Researcher: The target is a CRM domain-containing protein: MLSREKKSLRQIAHHLDSVILVGDQGVTSGVELETERALKDHELIKVKISISDREARDLAAHALAATCHAEIVQRIGRVFVFYRENPKANPKLSNVKRFA

The starting antibody Fv, numbered sequentially along each chain, is: VH: DVQLQESGPSLVKPSQTLSLTCSVTGDSVSNNYWSWIRKFPGNRLEYMGYVRSSGYIYYNPSLKSRISITRDTSKNQYYLDLNSVTTEDTATYYCANGIGEYWGQGTLVTVSA VL: DIVLTQSPATLSVTPGNSVSLSCRASQSVGFNLHWYQQKSHESPRLLIKAMILRVSGIPSRFSGSGSGTDFTLSINSVETEDFGMYFCQQDTPKSSTFGGGTKLEIK

Structure prediction before any mutation:
Amino acid sequence: MLSREKKSLRQIAHHLDSVILVGDQGVTSGVELETERALKDHELIKVKISISDREARDLAAHALAATCHAEIVQRIGRVFVFYRENPKANPKLSNVKRFA
Amino acid sequence: DVQLQESGPSLVKPSQTLSLTCSVTGDSVSNNYWSWIRKFPGNRLEYMGYVRSSGYIYYNPSLKSRISITRDTSKNQYYLDLNSVTTEDTATYYCANGIGEYWGQGTLVTVSA
Amino acid sequence: DIVLTQSPATLSVTPGNSVSLSCRASQSVGFNLHWYQQKSHESPRLLIKAMILRVSGIPSRFSGSGSGTDFTLSINSVETEDFGMYFCQQDTPKSSTFGGGTKLEIK
């Protein structure tokens, strides 16, 4: 993904609330399922990871993104912005389409 | 739990089309993504392709114009068609979900004159 | 295409000893690297996904580590049930490939 494309996605994401919470249990099957559904519907989401160790938090974020085939386009503290294009996404639910 | 089951012929003649069906229970073929993988004699695995929930399809470039993967959500099945087979296509064919958390039992397909 | 090279091709080990299996990618796959076990006459079984995530039900003696091109599956204190073939797989958003496999056998 080009830096220009990431910048556009980050501008949209600035207005979004976190919809996925990864707690102390890490990347569970439940978190994966919720993240998959959120990406399918919204394409661009915020994931908050409450793991206190920064290296463990980064590993969890990248592993979750890999299992969902999503790209991490931004990190702000404990919040990670995930993106995965869905050509069939409902335009009323897609954060990329409804805020573009 | 998700279960996958391959079905189709065990013997196909050269130049014909190999057609296999994967029947899925415990999840919808409209969710996640669904794969075809094959294992050659000598234990080499080849990823053939997948169809995603969005409808996006990946095909292994080595199979490019010969392969087709489709799905039927009403039957909860997805399909492999491999055209113009040769004896080199003899393999055990597997269907699998997503990253391969669930696999079918595999079906041996022999391509022989 | 992304080529995955697994080494060694065969690894002989006495039960109770620990082993490491290598998978090297021809270009970076990030965290999109998965490990499978396949025993004779069985379907592959996913062990580790996304480089580090052990699948539910997989014993804790299995662990994964690596960097974008260099990956390791570690088996601490190999048990007799662990013998069989091991495969790595990458599944970046644009492609998926398998390594050639490592056979883990009893010494």
């Amino acid at each position: 993904m080009l830096s220009r494309e990431k910048k556009s996605l980050r501008q949209i994401a600035h207005h979004l609330d976190s919809v996925i919470l990864v707690g102390d249990q890490g990347v569970t099957s439940g978190v994966e399922l919720e993240t998959e559904r959120a990406l399918k519907d919204h394409e661009l989401i915020k994931v908050k990871i409450s793991i206190s160790d920064r290296e463990a938090r980064d590993l969890a974020a990248h592993a979750l993104a890999a299992t969902c085939h999503a790209e991490i386009v931004q990190r702000i503290g404990r919040v990670f912005v995930f993106y995965r294009e869905n050509p069939k996404a409902n335009p009323k639910l897609s954060n990329v389409k409804r805020f573009a | 739990d998700v279960q996958l089951q391959e079905s189709g012929p065990s013997l196909v003649k050269p130049s014909q089309t190999l057609s296999l069906t994967c029947s899925v229970t415990g999840d919808s073929v409209s969710n996640n993504y669904w794969s075809w993988i094959r294992k050659f004699p000598g234990n080499r695995l080849e990823y053939m392709g997948y169809v995603r929930s969005s409808g996006y399809i990946y095909y292994n470039p080595s199979l490019k114009s010969r392969i087709s993967i489709t799905r039927d959500t009403s039957k909860n099945q997805y399909y492999l068609d491999l055209n113009s087979v040769t004896t080199e296509d003899t393999a055990t064919y597997y269907c699998a979900n997503g990253i391969g958390e669930y696999w079918g039992q595999g079906t041996l397909v022999t391509v022989s004159a | 295409d992304i080529v995955l090279t697994q080494s060694p091709a065969t690894l002989s080990v006495t039960p109770g000893n620990s082993v490491s299996l290598s998978c090297r990618a021809s270009q970076s796959v990030g965290f999109n690297l998965h490990w499978y076990q396949q025993k004779s006459h069985e379907s592959p079984r996913l062990l580790i996904k996304a480089m580090i995530l052990r699948v539910s039900g997989i014993p804790s003696r299995f662990s994964g580590s690596g960097s974008g091109t260099d990956f390791t599956l570690s088996i601490n204190s190999v048990e007799t049930e662990d013998f069989g073939m091991y495969f790595c797989q990458q599944d970046t958003p644009k492609s998926s490939t398998f390594g050639g496999g490592t056979k883990l056998e009893i010494k």

Modeller: All structures and changes in binding here are computed predictions, unconfirmed by measurement.

Researcher: Imagine a version that differs only by light I52P. How does its affinity compare?

Modeller: Much lower, by prediction, so the start remains the working design. Light Ile52, in CDR-L2, rests against Leu59 and Ala63 on a target helix. Proline has less reach and restricts the backbone, so it probably spoils that hydrophobic fit, though the variant has no reliable pose to confirm this.

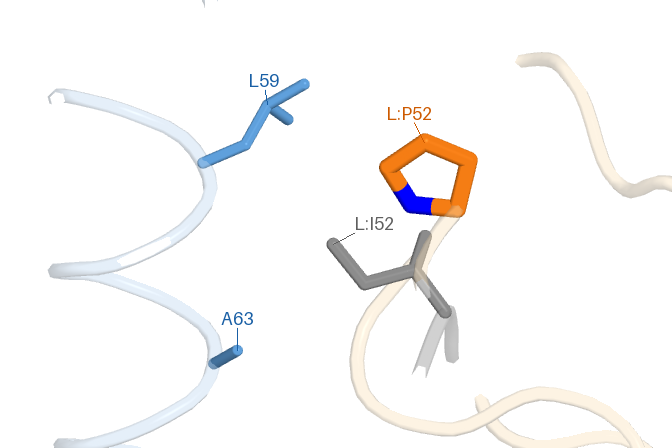
Light I52P, with the old side chain in gray, the new one in orange, and target Leu59 and Ala63 in blue. Throughout, dashed lines are the polar contacts of just the one model drawn; a bond that most other predictions lack is treated as absent in the text.

Researcher: Is heavy Y33L + light N32M worth making?

Modeller: Probably not; binding is predicted to fall. Heavy Tyr33 in CDR-H1 lies against target His69, and light Asn32 in CDR-L1 against target Ala66. Losing the ring or lengthening the light side chain could disturb those contacts, but where the replacements sit is uncertain.

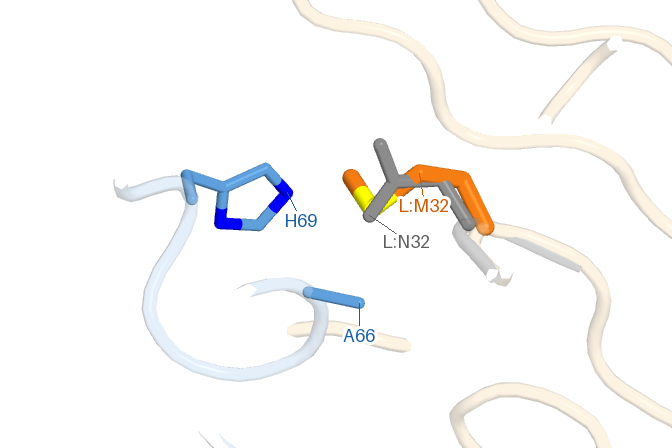
Light N32M beside target Ala66 and His69.

Researcher: Does light A50D + light I52V improve affinity?

Modeller: No, predicted affinity drops sharply. Both original residues meet target Ala63, and light Ile52 also reaches target Leu59. Aspartate brings a charge to this nonpolar patch while valine shortens the reach. Either could be costly, and no dependable pose emerges.

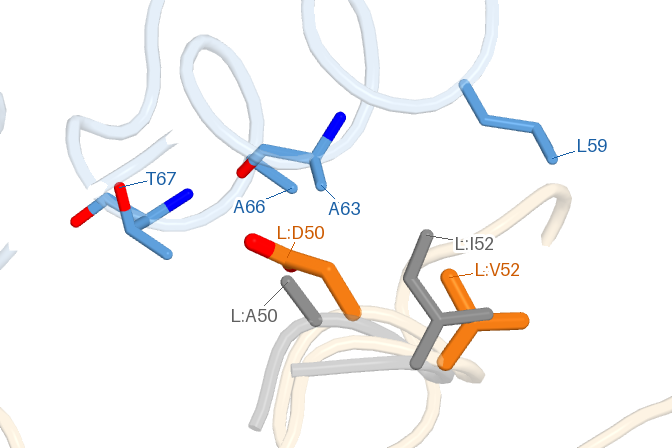
Light A50D + light I52V, overlaid on the earlier pose near target Leu59, Ala63, Ala66 and Thr67.

Researcher: How does heavy R52L + light F31L + light N32D + light A50G change affinity?

Modeller: It is expected to lower it greatly. Light Phe31 spans target Leu59, His62 and Ala63, with light Asn32 and Ala50 on the same helix, while heavy Arg52 only grazes target His69. The variant cannot be placed with confidence, but smaller side chains and an added charge plausibly cover that helix less well.

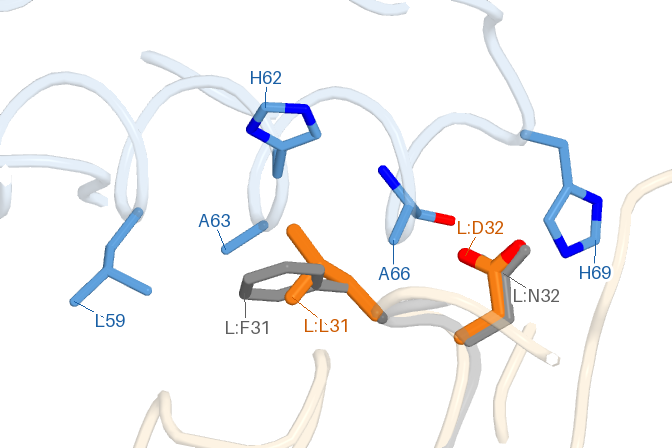
Light F31L + light N32D, overlaid on the earlier pose near target Leu59, His62, Ala63 and Ala66.

Researcher: Which way does heavy Y33H + heavy R52P + heavy G55P + light I52E shift affinity?

Modeller: Steeply downward, in the prediction. Glutamate puts a charge where light Ile52 meets target Leu59 and Ala63, and histidine changes the ring facing target His69. Heavy Gly55 has no stable contact, but two prolines could distort CDR-H2. Without a trustworthy pose, these remain possibilities.

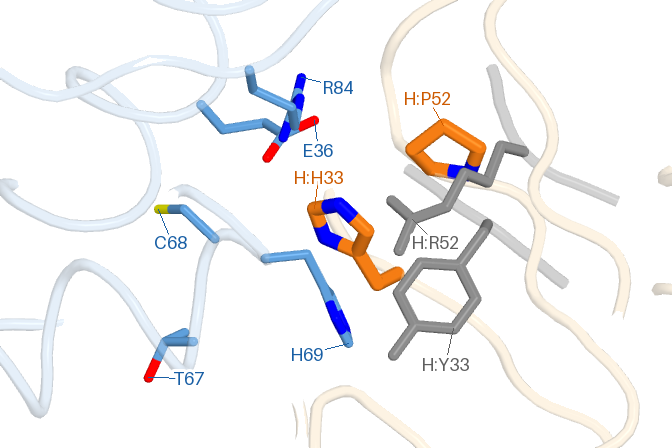
Heavy Y33H + heavy R52P near target Glu36, His69 and Arg84.

Researcher: Rate heavy N31L + heavy G55D + light K49M + light L53F as positive, negative or null for affinity.

Modeller: Negative, as modelled. The binder shifts, bringing heavy Leu31 onto target Leu33 and forming salt bridges from heavy Asp55 to target Lys88 and heavy Arg52 to target Glu36. However, light Met49 cannot keep lysine's salt bridge to target Glu32, and light Phe53 lacks leucine's contact with target Val27. Light Phe31 and Ile52 also leave target Ala63. The light chain's losses appear to outweigh the heavy chain's gains.

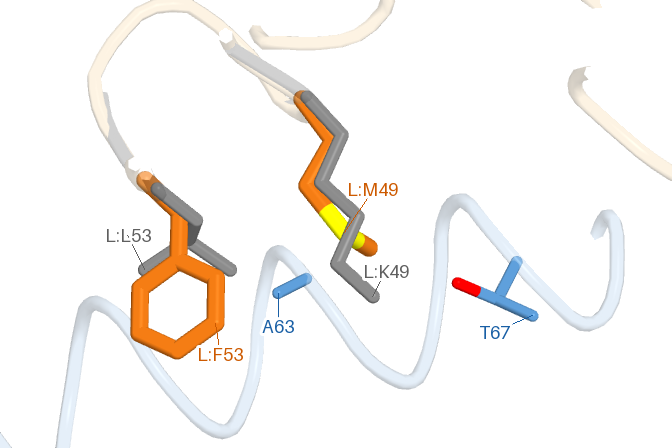
Light L53F + light K49M near target Ala63 and Thr67, with the old binder overlaid on the new pose.

Researcher: Suppose the swaps are heavy S30N + heavy S53A + light F31H + light D91S. How does affinity compare?

Modeller: It is predicted to be far lower. The two heavy serines contribute little contact, whereas light Asp91 in CDR-L3 hydrogen-bonds to target His69. Serine may not reproduce that bonding, and histidine is more polar than light Phe31 against target Leu59 and Ala63. The new contacts are unresolved.

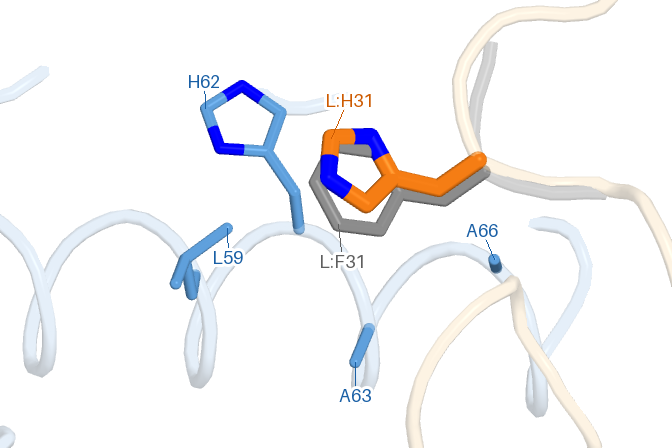
Light F31H, overlaid on the earlier pose near target Leu59, His62, Ala63 and Ala66.

Researcher: Would heavy N31P + light F31G + light L53M + light D91N be worthwhile?

Modeller: Probably not; a large fall in binding is predicted, with no settled pose. Glycine removes the whole light Phe31 ring from the target helix, and asparagine removes the charge beside target His69. Those seem likelier causes than changing heavy Asn31, which only brushes target Lys40, though replacing light Leu53 may also matter.

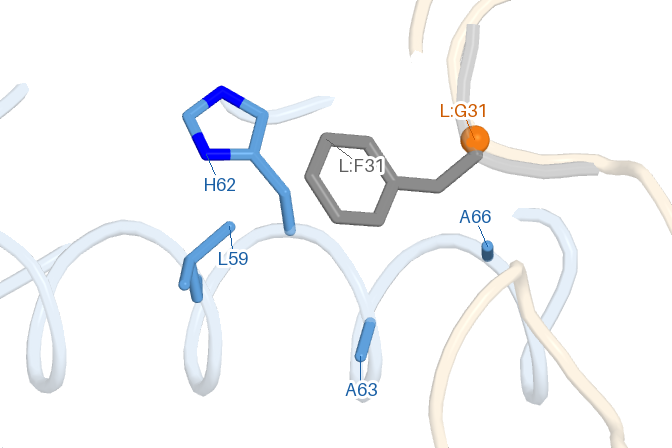
Light F31G, overlaid on the earlier pose near target Leu59, His62, Ala63 and Ala66.

Researcher: Does heavy S54R + light N32D + light L53F + light D91A improve affinity?

Modeller: No, computed affinity drops a long way. Alanine cannot make light Asp91's side-chain hydrogen bond to target His69. Heavy Ser54 has a backbone hydrogen bond with target Lys88, so arginine there could bring like charges together. No reliable structure shows which swap matters most.

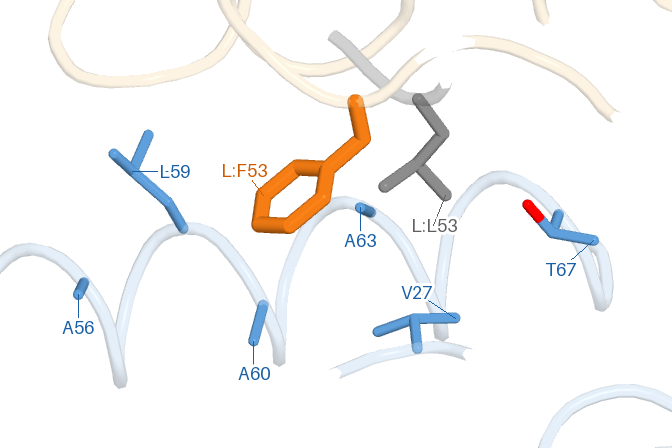
Light L53F among target Val27, Leu59, Ala63 and Thr67.

Researcher: What does light F31W + light A50F + light I52R + light D91T do to affinity?

Modeller: It lowers it severely, according to the prediction. Light Phe31, Ala50 and Ile52 all converge on target Ala63, so enlarging all three may overcrowd the helix, while threonine alters a partner of target His69. The variant's placement is uncertain.

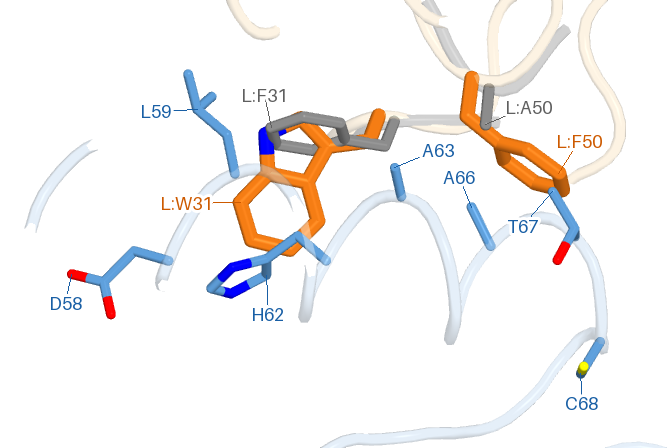
Light F31W + light A50F, overlaid on the earlier pose near target Leu59, His62, Ala63 and Thr67.

Researcher: Predict the direction for heavy Y33E + heavy S54V + light I52L + light L53N.

Modeller: Downward; affinity is expected to drop greatly. Glutamate removes the ring against target His69, and asparagine puts a polar group where light Leu53 covers target Val27 and Ala63. The other swaps change shape beside target Lys88 and Leu59. With no convincing pose, their effects cannot be separated.

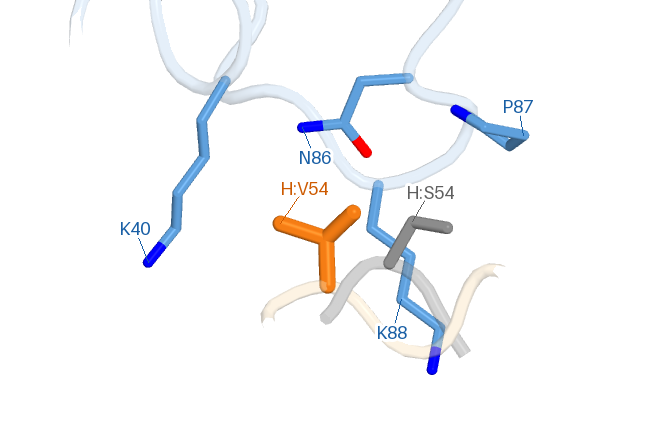
Heavy S54V near target Lys40, Asn86, Pro87 and Lys88.

Researcher: Still on the starting design, is heavy S54P positive, negative or null?

Modeller: Positive for predicted affinity, and it becomes the working design. This CDR-H2 proline keeps the backbone hydrogen bond with target Lys88 and adds packing against target Pro87 and Lys88. Heavy Tyr56 also reaches target Pro87, and heavy Asn31 hydrogen-bonds to target Lys40. The compact, rigid ring seems to seat the binder against this target loop.

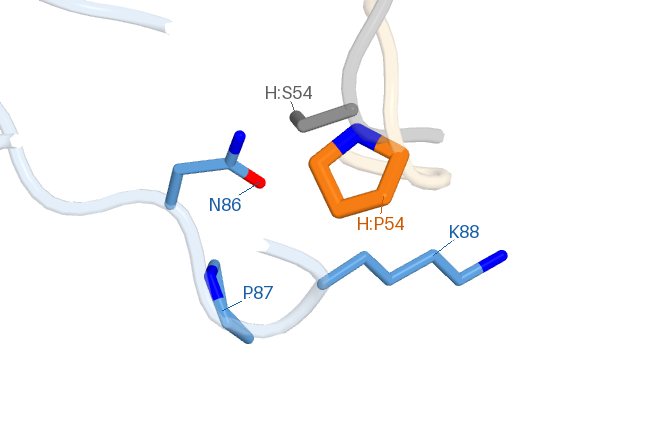
Heavy S54P beside target Asn86, Pro87 and Lys88.

Researcher: How does a version with heavy Y56I + light K49Y compare with that working design?

Modeller: Its predicted affinity is lower, so neither swap stays. Heavy Ile56 loses tyrosine's contact with target Pro87, as does heavy Pro54 its own. In the light framework, Tyr49 still touches target Thr67 but trades the salt bridge with target Glu32 for a hydrogen bond and packing. As with methionine here, the missing charge may matter, but neither round isolates it.

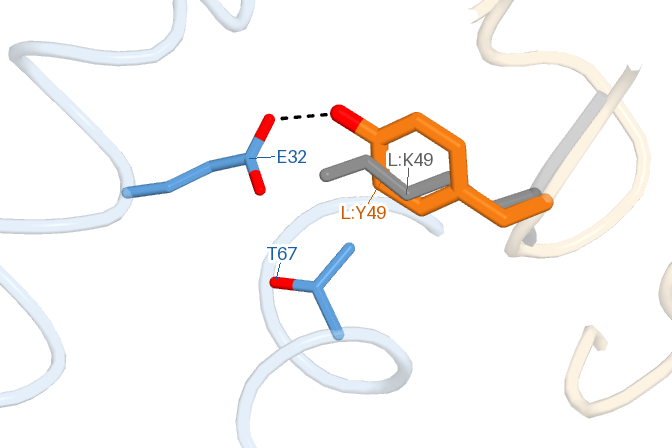
Light K49Y beside target Glu32 and Thr67.

Researcher: Is heavy Y33R + light T92L worth it?

Modeller: Probably, yes. A gain in binding is predicted, and both swaps carry forward. Their own contacts do not explain it: heavy Tyr33 had been packing against and hydrogen-bonding to target His69, which both new residues merely skim. The benefit may be indirect, since heavy Arg52 now hydrogen-bonds to target His69, and heavy Tyr56 and light Asn32 to the target backbone at Glu85 and Ala66, respectively. A few contacts go, including heavy Asn31's bond to target Lys40.

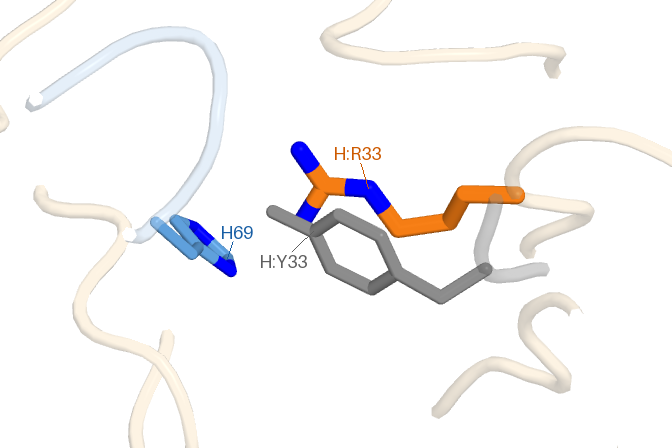
Heavy Y33R beside target His69.

Researcher: Does heavy S30T + heavy N32T + heavy P54S + light N32A improve affinity?

Modeller: Yes, modelled affinity improves, and the working design takes all four. The threonines make faint new contacts around target Leu33, Glu36 and Lys40, while heavy Ser54 and light Ala32 give up hydrogen bonds to target Lys88 and Ala66. Compensation probably comes from heavy Arg33 hydrogen-bonding to target His69, heavy Tyr50 settling against that histidine, and heavy Arg52 forming a salt bridge with target Glu36. The proline is dispensable in this combination.

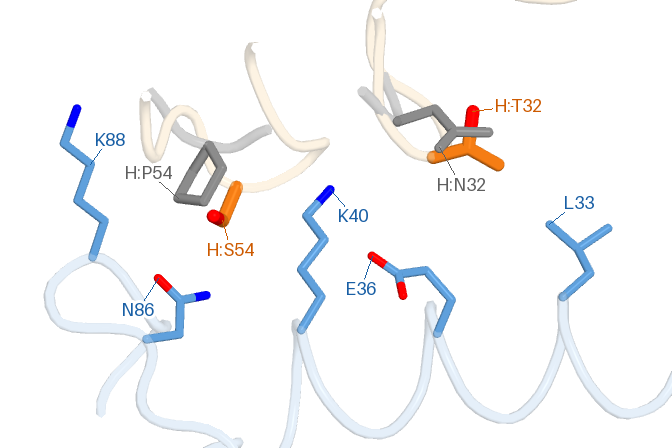
Heavy P54S + heavy N32T near target Leu33, Glu36, Lys40, Asn86 and Lys88.

Researcher: How does heavy Y50F change affinity?

Modeller: It is predicted to lower it sharply, so tyrosine stays. Heavy Tyr50 in CDR-H2 leans on target His69, and phenylalanine removes only its hydroxyl. That group appears important, but the packing contact does not explain why, and the variant yields no reliable pose.

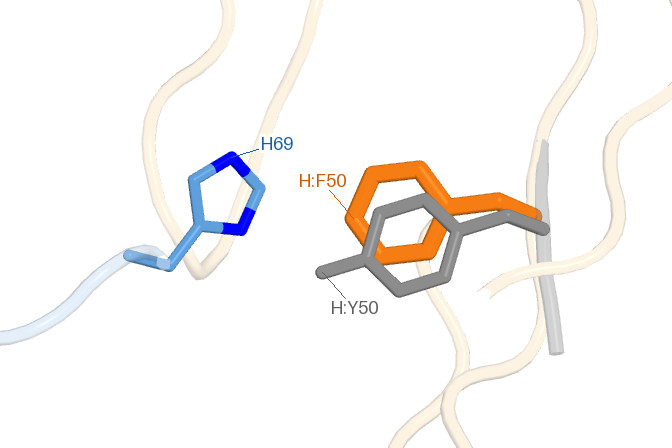
Heavy Y50F, overlaid on the earlier pose beside target His69.

Researcher: Which way does heavy S53D + heavy I57T + heavy I99V + heavy E101D move affinity?

Modeller: Upward, by prediction, and all four are kept. Heavy Ser53 made only glancing contacts, whereas aspartate forms a salt bridge with target Arg84 and lies against target Lys40, despite the like charge of target Glu36 nearby. In CDR-H3, shortening heavy Glu101 may ease repulsion from target Glu32, and heavy Val99 preserves the contact with target Thr67. Heavy position 57 has no steady contact either way. Heavy Thr30 and Asn31 gain hydrogen bonds to target Lys40, while heavy Arg52 loses its bond to target His69. Better charge matching is plausible, though no swap is isolated.

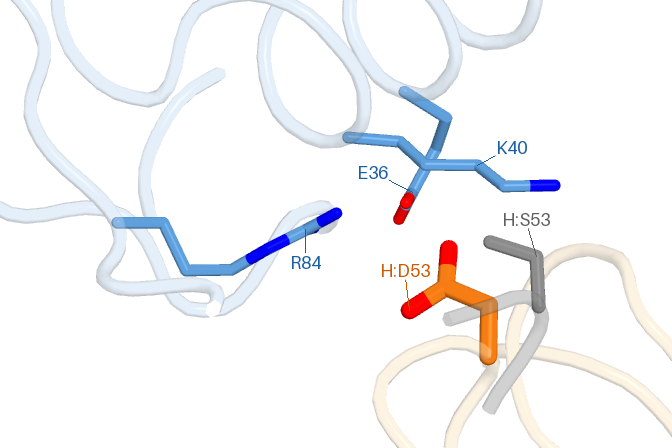
Heavy S53D near target Glu36, Lys40 and Arg84.

Researcher: Which design is best overall?

Modeller: This working design, predicted to bind far better than the start: VH: DVQLQESGPSLVKPSQTLSLTCSVTGDSVTNTRWSWIRKFPGNRLEYMGYVRDSGYTYYNPSLKSRISITRDTSKNQYYLDLNSVTTEDTATYYCANGVGDYWGQGTLVTVSA VL: DIVLTQSPATLSVTPGNSVSLSCRASQSVGFALHWYQQKSHESPRLLIKAMILRVSGIPSRFSGSGSGTDFTLSINSVETEDFGMYFCQQDLPKSSTFGGGTKLEIK

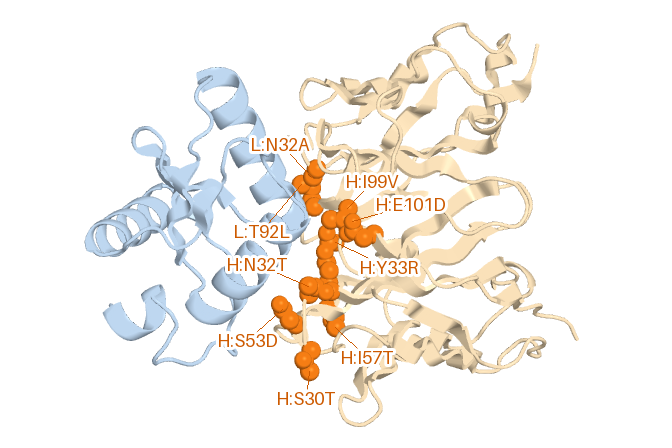
The whole final complex, with the target pale blue, the binder pale orange and side chains that differ from the start as orange spheres.

Researcher: What does this target want from a binder?

Modeller: The predictions favor nonpolar cover over target Val27, Leu59 and Ala63, supplied by aromatic light Phe31, small light Ala50, and aliphatic light Ile52 and Leu53. Around target His69, they favor side chains that can both pack and hydrogen-bond: heavy Arg33, heavy Tyr50 and light Asp91. Complementary charges complete the interface, pairing light Lys49 with target Glu32, heavy Arg52 with target Glu36, and heavy Asp53 with target Arg84, while CDR-H1 offers hydrogen bonds to target Lys40.

The clearest things to avoid are proline at light 52 and phenylalanine at heavy 50, each unfavorable alone. The predictions also lean against adding charge or bulk to the nonpolar patch, stripping away its cover, and replacing light Lys49 or Asp91, although that evidence comes only from combined swaps.